User: How does an antibody grip a surface that mixes oily and aromatic side chains with charged ones, which are costly to pull out of water? My target is gas vesicle protein F (GvpF) from Haloferax mediterranei, and the binder is an antibody Fv.

Target: MSDNLYTYGVIEQEDIELEIDGVAGAERVYTVDYRTLSAVVSDIDTTDPERTDEDVQVHNTVLQHVLEYDGGRTVVPMSFGMAFKNGRTLKGVMRGARRALRSALNDIEGTVELGVKIITSSEGGVSHDAIRADIGDRLSELSINETENDLFSDRLVVNKSYLVARDRRDDFDAAIDTIEEEYGDELTVQYTGPWAPYNFVDIHIGADQQRGR

Starting heavy and light chains: VH: EVQLVESGGGLVKPGGSLRLSCAASGFTFSSYAMSWVRQTPEKRLEWVATISSGGSYTYFPDSVQGRFTISRDNAKNSLYLQMNSLRAEDTAVYYCARQTYYDFWSGYRAFDIWGQGTTVTVSS VL: DIVMTQTPLSLSVTPGQPASISCKSSQRLYHNYGENYLNWYLQKPGQSPQLLIYYVSKRFSGVPDRFSGSGSGTDFTLKISRVEAEDVGVYYCMQGIHRPYTFGGGTKVEIK

This is the structural model for those sequences.
Amino acid sequence: MSDNLYTYGVIEQEDIELEIDGVAGAERVYTVDYRTLSAVVSDIDTTDPERTDEDVQVHNTVLQHVLEYDGGRTVVPMSFGMAFKNGRTLKGVMRGARRALRSALNDIEGTVELGVKIITSSEGGVSHDAIRADIGDRLSELSINETENDLFSDRLVVNKSYLVARDRRDDFDAAIDTIEEEYGDELTVQYTGPWAPYNFVDIHIGADQQRGR
Amino acid sequence: EVQLVESGGGLVKPGGSLRLSCAASGFTFSSYAMSWVRQTPEKRLEWVATISSGGSYTYFPDSVQGRFTISRDNAKNSLYLQMNSLRAEDTAVYYCARQTYYDFWSGYRAFDIWGQGTTVTVSS
Amino acid sequence: DIVMTQTPLSLSVTPGQPASISCKSSQRLYHNYGENYLNWYLQKPGQSPQLLIYYVSKRFSGVPDRFSGSGSGTDFTLKISRVEAEDVGVYYCMQGIHRPYTFGGGTKVEIK
């Protein structure tokens, strides 16, 4: 029997126990406390889990569930593969990163990340610049912050992540619906989330802290 | 067969200008974002510029921003790099590179086809 | 800028032996909950770079199955299960998530 813990993310201290699928066939997700913080974890038989597409998806699904479970909470997401040989090792890593984790939780408090990708019809008559300006203005007004990803295709007029307060999320959803109605078949929208705000936290818990395996 | 052929390299004095060309064949050029990547004499690889498939969006690192311009002519299957205010540190082999076919939804990105390179030397 | 640090700087390998190359990024390479734009290239002597591995672990078309990639977050590895003479060259990792896109310094693989 191993004491290894696979870590999904960090939250404000809270007792959570969920009987849901976890990485590497785990059937339970729960919390390990360190002072005012809790790590969201599963039991795992190794400190070097294999990265598969299936387990990457499981990792993300767990984070999404914790983000929204029981009224929702602020979640600082961890990289896939962060596994520790026991609770003591995990708490040691949390201790070393405590200030950074606290700062990240404060920076993203009460928020989610929403992803938006929009492509145009090649036959549309409306200028791409006008479409970007219109949509950009409407969505930026409803967000706290945004990041822009590269536009590799001229048909790709929006490729952004938005940091959105939970109490503005319905307004953001409605804006997306209105954009789809107004533009009709001239646009195709991919709207994703909610996610833990990956693109809005600057946390590095590197391999050095993971060496405890 | 898929091919990228660079041309326009040569010797130029600091402060000078040079224009590189890349001729594409064997694929639908207008469907791909294109990049320039350079290899220094120390064998370091450095990304230099990217242009979107239709040419509307361009991206540069700070080291060349404002000095280099990337453009394309999809009717001629050609990619260009205009280099102005050249410096000694711009000395490199310049490669034209195709970004992998971009799936808007999956985010798959890499440089899957490279040309043979053209040498630019910036020296007094 | 994201710094990509490769180790070792060079390898000398007996044919048929395994080889392993490490690439470490100065910050995590996430995109959309774990999608990574971490690539591996091989530049054979006198040639331009060629794509070997994309998305951390996916082999590009025509790449032999003796090449495998792994890793996540900041730590990535390219393995060659049995090195052959045609595998000689310089191997580079690359991140394509955060501008400027950056390459590792290279690892030279030789046959001894």

Expert: It has to cover nonpolar groups while finding partners for the polar ones it buries. Every structure and verdict on binding here is a prediction about the interface, unsupported by experiment. Numbering runs sequentially along each chain, not by an antibody scheme. Each design is built on the current lead, initially your starting Fv, which has no reliable placement on the target.

User: What do light Y33W and R99E do?

Expert: The prediction stays just as poor. Neither the original nor this design, with a larger ring in CDR-L1 and a reversed charge in CDR-L3, settles into a trustworthy pose. The starting Fv remains the current lead.

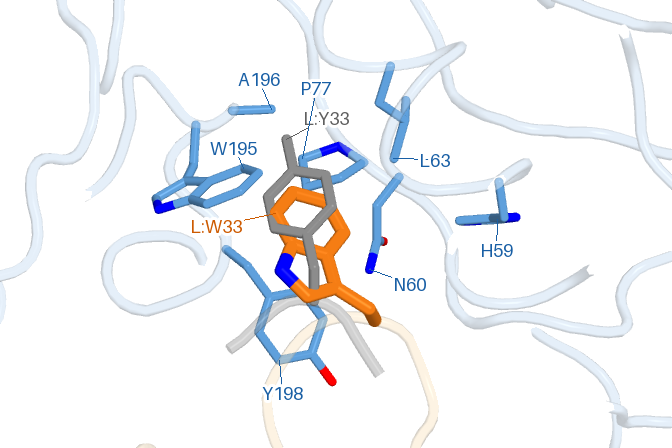
Light Y33W is shown with the old side chain in gray, the new in orange, and target residues including N60, W195 and Y198 in blue. Dashes in these pictures mark polar contacts in a single prediction; the text counts only contacts that most of the models share.

User: And heavy G107D?

Expert: The predicted effect is strongly positive. The Fv now has a defined pose, with the new CDR-H3 aspartate lying against target F152. A carboxylate is no obvious partner for a phenyl ring, so the gain may partly come from restricting a loop that glycine leaves flexible. This design becomes the current lead.

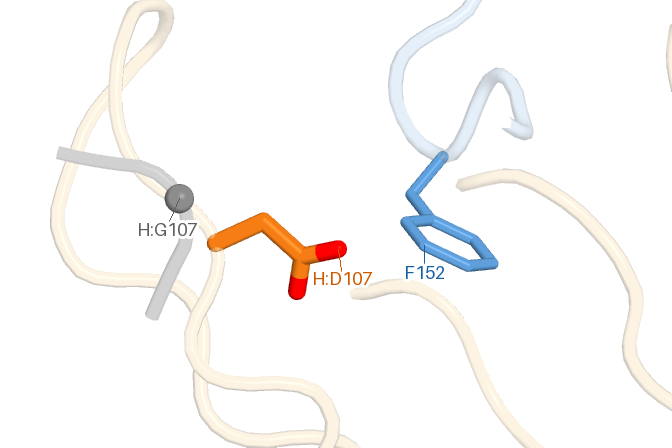
Heavy G107D is shown with target F152.

User: What about heavy G54K and D107G with light F60D?

Expert: That comes out far behind in the prediction, and the pose becomes uncertain. In the current lead, the backbone of heavy G54 in CDR-H2 hydrogen-bonds to target D154, while light F60 has no lasting contact. Undoing the aspartate is a likely cause, though lysine could also distort the CDR-H2 turn.

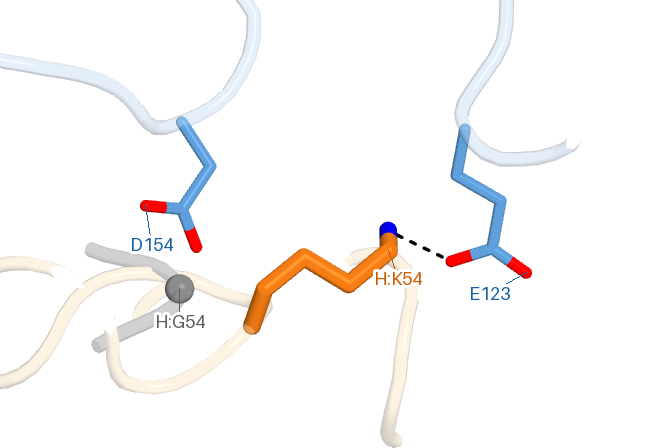
Heavy G54K appears with target E123 and D154.

User: How do heavy D107L and I113V fare with light I97T?

Expert: They are computed to be very unfavorable. Leucine still rests on target F152, and the other two positions make no stable contact before or after. Elsewhere, heavy Y57 gains a hydrogen bond and packing with target R132, while heavy W105 leaves target T188. Simply touching F152 from heavy 107 appears insufficient, even with a greasier side chain.

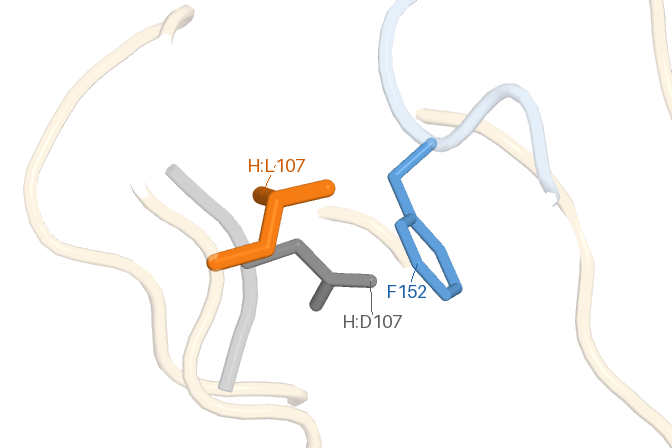
Heavy D107L is drawn with target F152.

User: Suppose we combine heavy Q99H and D107G with light I97T.

Expert: The predicted effect is probably negative, so the current lead stands. Histidine at heavy 99 in CDR-H3 lies against target F152 as glutamine does, but glycine at heavy 107 gives up its contact with that ring. That loss is a plausible explanation, although a pose survives here without the aspartate.

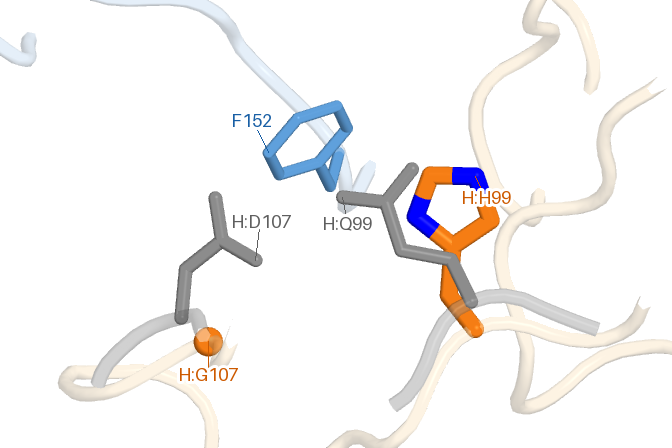
Heavy Q99H and D107G are shown with target F152.

User: And heavy D107G with light N39Y and I97T?

Expert: This design falls far behind in the prediction and cannot be placed reliably. Neither light position holds the target in the current lead. Removing the aspartate is again suspect, and the bulky tyrosine might crowd neighboring loops, but their effects cannot be separated.

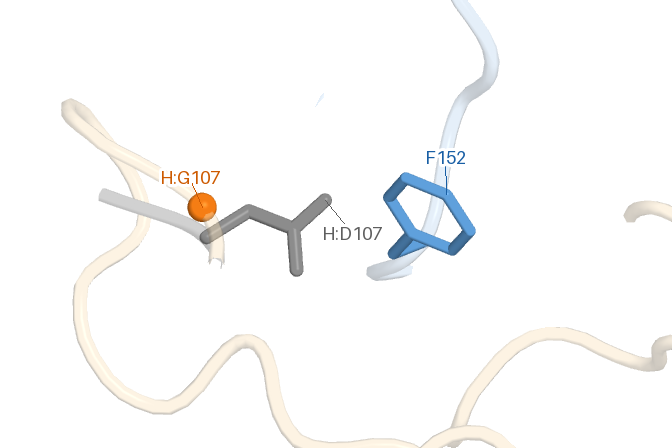
Heavy D107G appears with target F152.

User: What happens with heavy A33M, S52I and G55H plus light H31V and N32Y?

Expert: The predicted effect is strongly negative, with no dependable pose left. In the current lead, heavy A33 and S52 sit against target F152, while heavy S52 and the G55 backbone hydrogen-bond to target D154. Larger residues probably crowd this region, and isoleucine lacks serine's hydroxyl. Light H31 and N32 only graze the target, around Y198, though their mutations may contribute too.

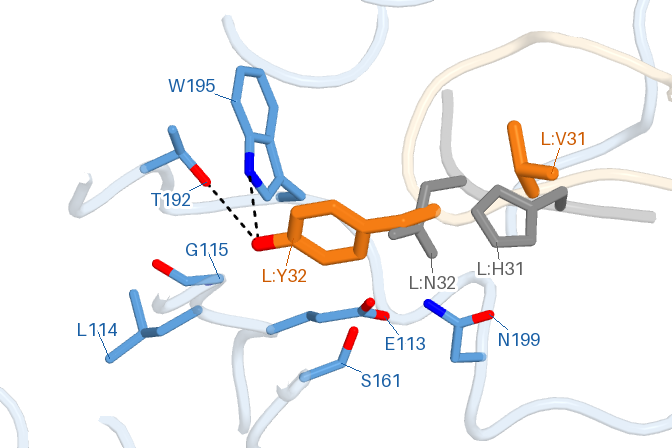
Light N32Y and H31V are shown with target residues including E113, S161, W195 and N199.

User: What of heavy S31K, Q99H and I113V with light Y55H and I97T?

Expert: Together they come out ahead in the prediction, and all five enter the current lead. Heavy H99 keeps the contact with target F152, perhaps offering it a flatter, more rigid partner. Light 55 loses a faint touch on target R51, and the other three positions stay out of steady contact. Elsewhere, heavy Y57 now leans on target D154, and light Y33 hydrogen-bonds to target S161. No single mutation can take the credit, but unlike the earlier design with heavy Q99H, this one retains heavy D107.

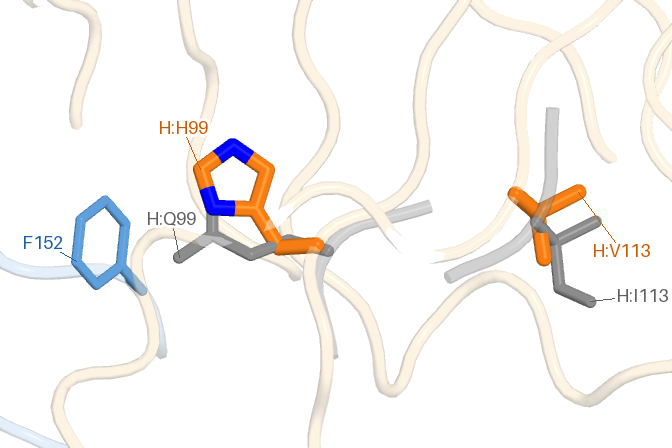
Heavy Q99H and I113V are drawn with target F152.

User: How about heavy Y108H with light H55Y and F60A?

Expert: The predicted effect is neutral, so these are not kept. Histidine at heavy 108 sits against target F152, which the tyrosine only brushes, and neither CDR-L2 position engages the target before or after. More contact with that ring does not automatically improve a design.

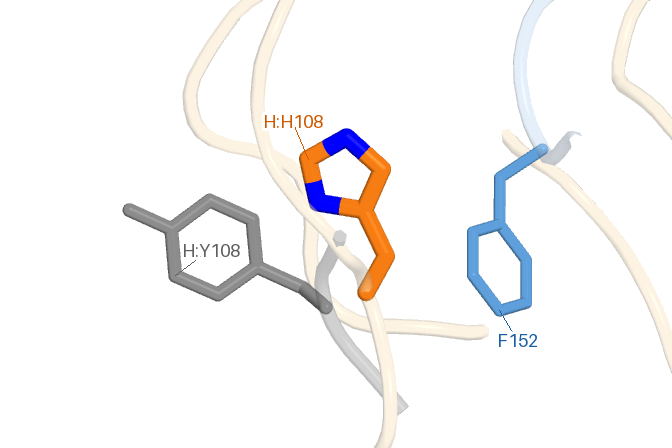
Heavy Y108H is shown with target F152.

User: And heavy S35H with light N32S and H55W?

Expert: The design comes out level in the prediction, leaving the current lead in place. Heavy H35 just reaches target F152, and light W55 just reaches target R51. Shortening light 32 drops faint contacts with target K117 and N149 but retains N199. Heavy S56 and Y57 gain packing on target D154 and S153, respectively. Meanwhile, a backbone hydrogen bond to target K117 passes from heavy W105 to F104, and both lose some packing. These shifts may cancel.

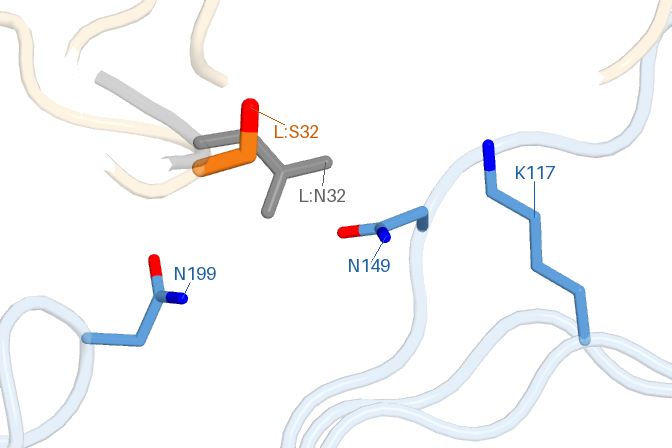
Light N32S appears with target K117, N149 and N199.

User: What if heavy S35H and light N32S come with light N36D and G96A?

Expert: That combination is computed to be favorable and becomes the current lead. Heavy H35 again grazes target F152, light S32 loses its weak contacts, and light 96 stays off the target. Light D36 skims target R51 as the asparagine does, but its negative charge may suit the arginine better. CDR-H2 also fits more closely, with heavy S52 and Y57 against target S153 and heavy S56 against target D154. Comparison with the previous design points toward light N36D, G96A or keeping H55, without isolating any.

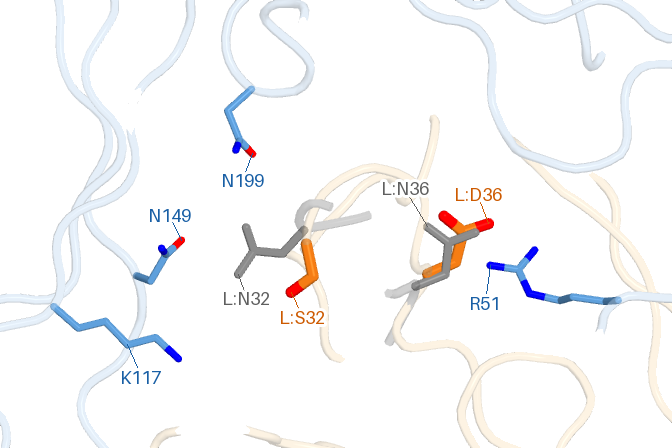
Light N32S and N36D are shown with target R51, K117, N149 and N199.

User: What do heavy S106K and light H55Y do?

Expert: They leave the prediction essentially unchanged and are not adopted. Heavy 106 has no lasting contact either way, and light 55 loses its slight touch on target R51. New hydrogen bonds from heavy S53 to the target D154 backbone and from the heavy F104 backbone to target Q190 may be offset by lost packing on target S79, S153 and D154.

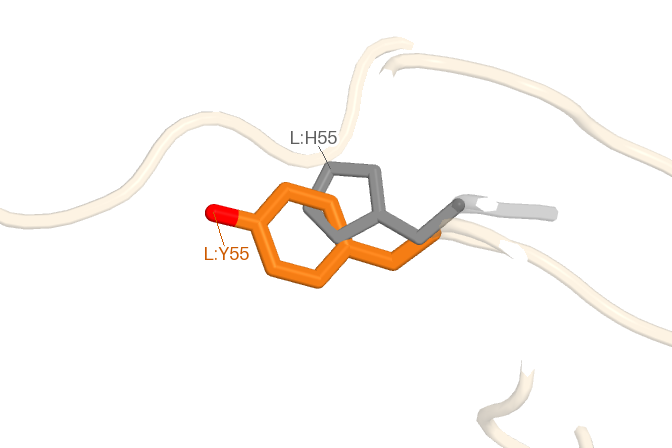
Light H55Y is shown with no target residue near enough to draw.

User: And heavy Y108K with light G34N and H55W?

Expert: This is computed to be neutral, so the current lead holds. In CDR-L1, light N34 trades glycine's backbone hydrogen bond to target R51 for bonds to target Q57 and N60 and packing on V56. Heavy 108 stays clear of the target, and light 55 still only skims R51. Light K24 gains a salt bridge to target D208, but light H31 loses its hydrogen bond to target N149. New polar contacts may bring little when they replace others, or replace water.

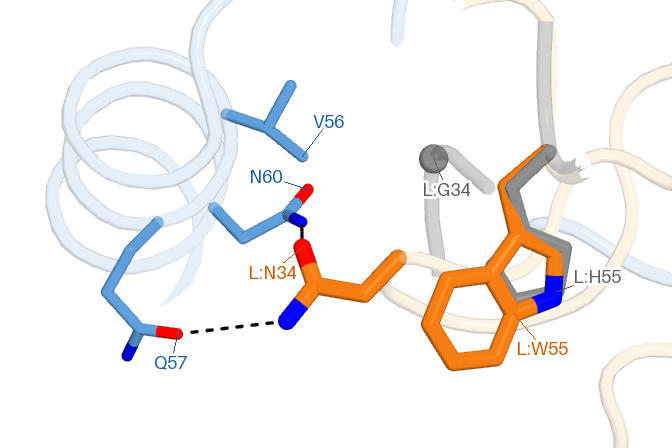
Light G34N and H55W appear with target V56, Q57 and N60, with the old binder laid onto the new pose.

User: What about heavy S106K and D107E with light G34N?

Expert: It comes out about even in the prediction and is not carried forward. Glutamate at heavy 107 exchanges the packing on target F152 for glancing contacts with target K117, D150, F152 and N159, while heavy K106 just reaches target D53. Light N34 keeps the backbone bond to target R51 and adds packing on V56 and N60. Since the glutamate design holds up and the leucine design does not, negative charge at heavy 107 may matter more than packing, though both carry other mutations.

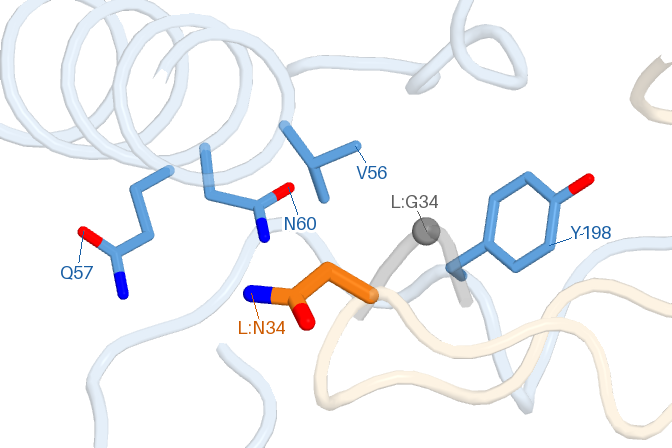
Light G34N is drawn with target V56, Q57, N60 and Y198.

User: Which design is best overall, and what does this target want?

Expert: The current lead is best, far ahead of the start in the prediction and with a confidently modelled interface. It carries heavy S31K, S35H, Q99H, G107D and I113V, and light N32S, N36D, Y55H, G96A and I97T.

Its sequences: VH: EVQLVESGGGLVKPGGSLRLSCAASGFTFSKYAMHWVRQTPEKRLEWVATISSGGSYTYFPDSVQGRFTISRDNAKNSLYLQMNSLRAEDTAVYYCARHTYYDFWSDYRAFDVWGQGTTVTVSS VL: DIVMTQTPLSLSVTPGQPASISCKSSQRLYHSYGEDYLNWYLQKPGQSPQLLIYHVSKRFSGVPDRFSGSGSGTDFTLKISRVEAEDVGVYYCMQATHRPYTFGGGTKVEIK

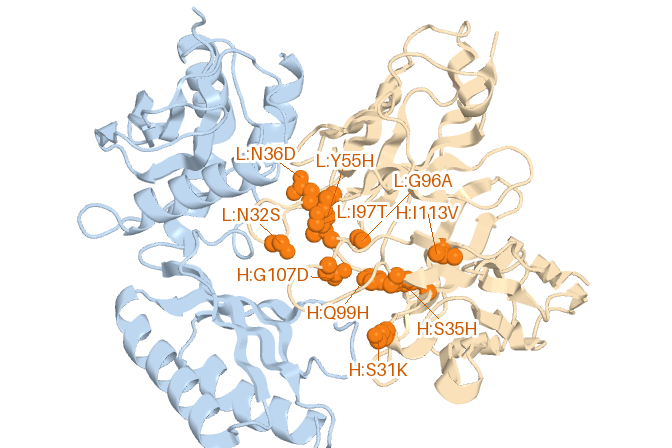
The whole final complex is shown with the target in pale blue, the binder in pale orange, and side chains that differ from the start as orange spheres.

The predictions favor surrounding target F152 with small residues at heavy 33, 50 and 52, together with heavy H99, D107 and R109. An acidic residue looks preferable at heavy 107, where G107D is the only gain traced to a single mutation. Target D154 takes hydrogen bonds from a compact serine- and glycine-rich CDR-H2, while heavy Y57, Y102 and F104 lay aromatic rings over nearby nonpolar residues, including target L151, L156 and I119.

They also favor complementary charges: heavy R109 and light R99 for target D150, light K58 for target D53, and light D75 for target R211. Light Y33 supplies both packing and hydrogen bonds around target E113 and W195.

The mutations to avoid, judging from combined changes, are glycine or leucine at heavy 107 and bulky side chains at heavy 33, 52, 54 and 55. Designs that add contacts at heavy 108 or light 34 show no predicted advantage.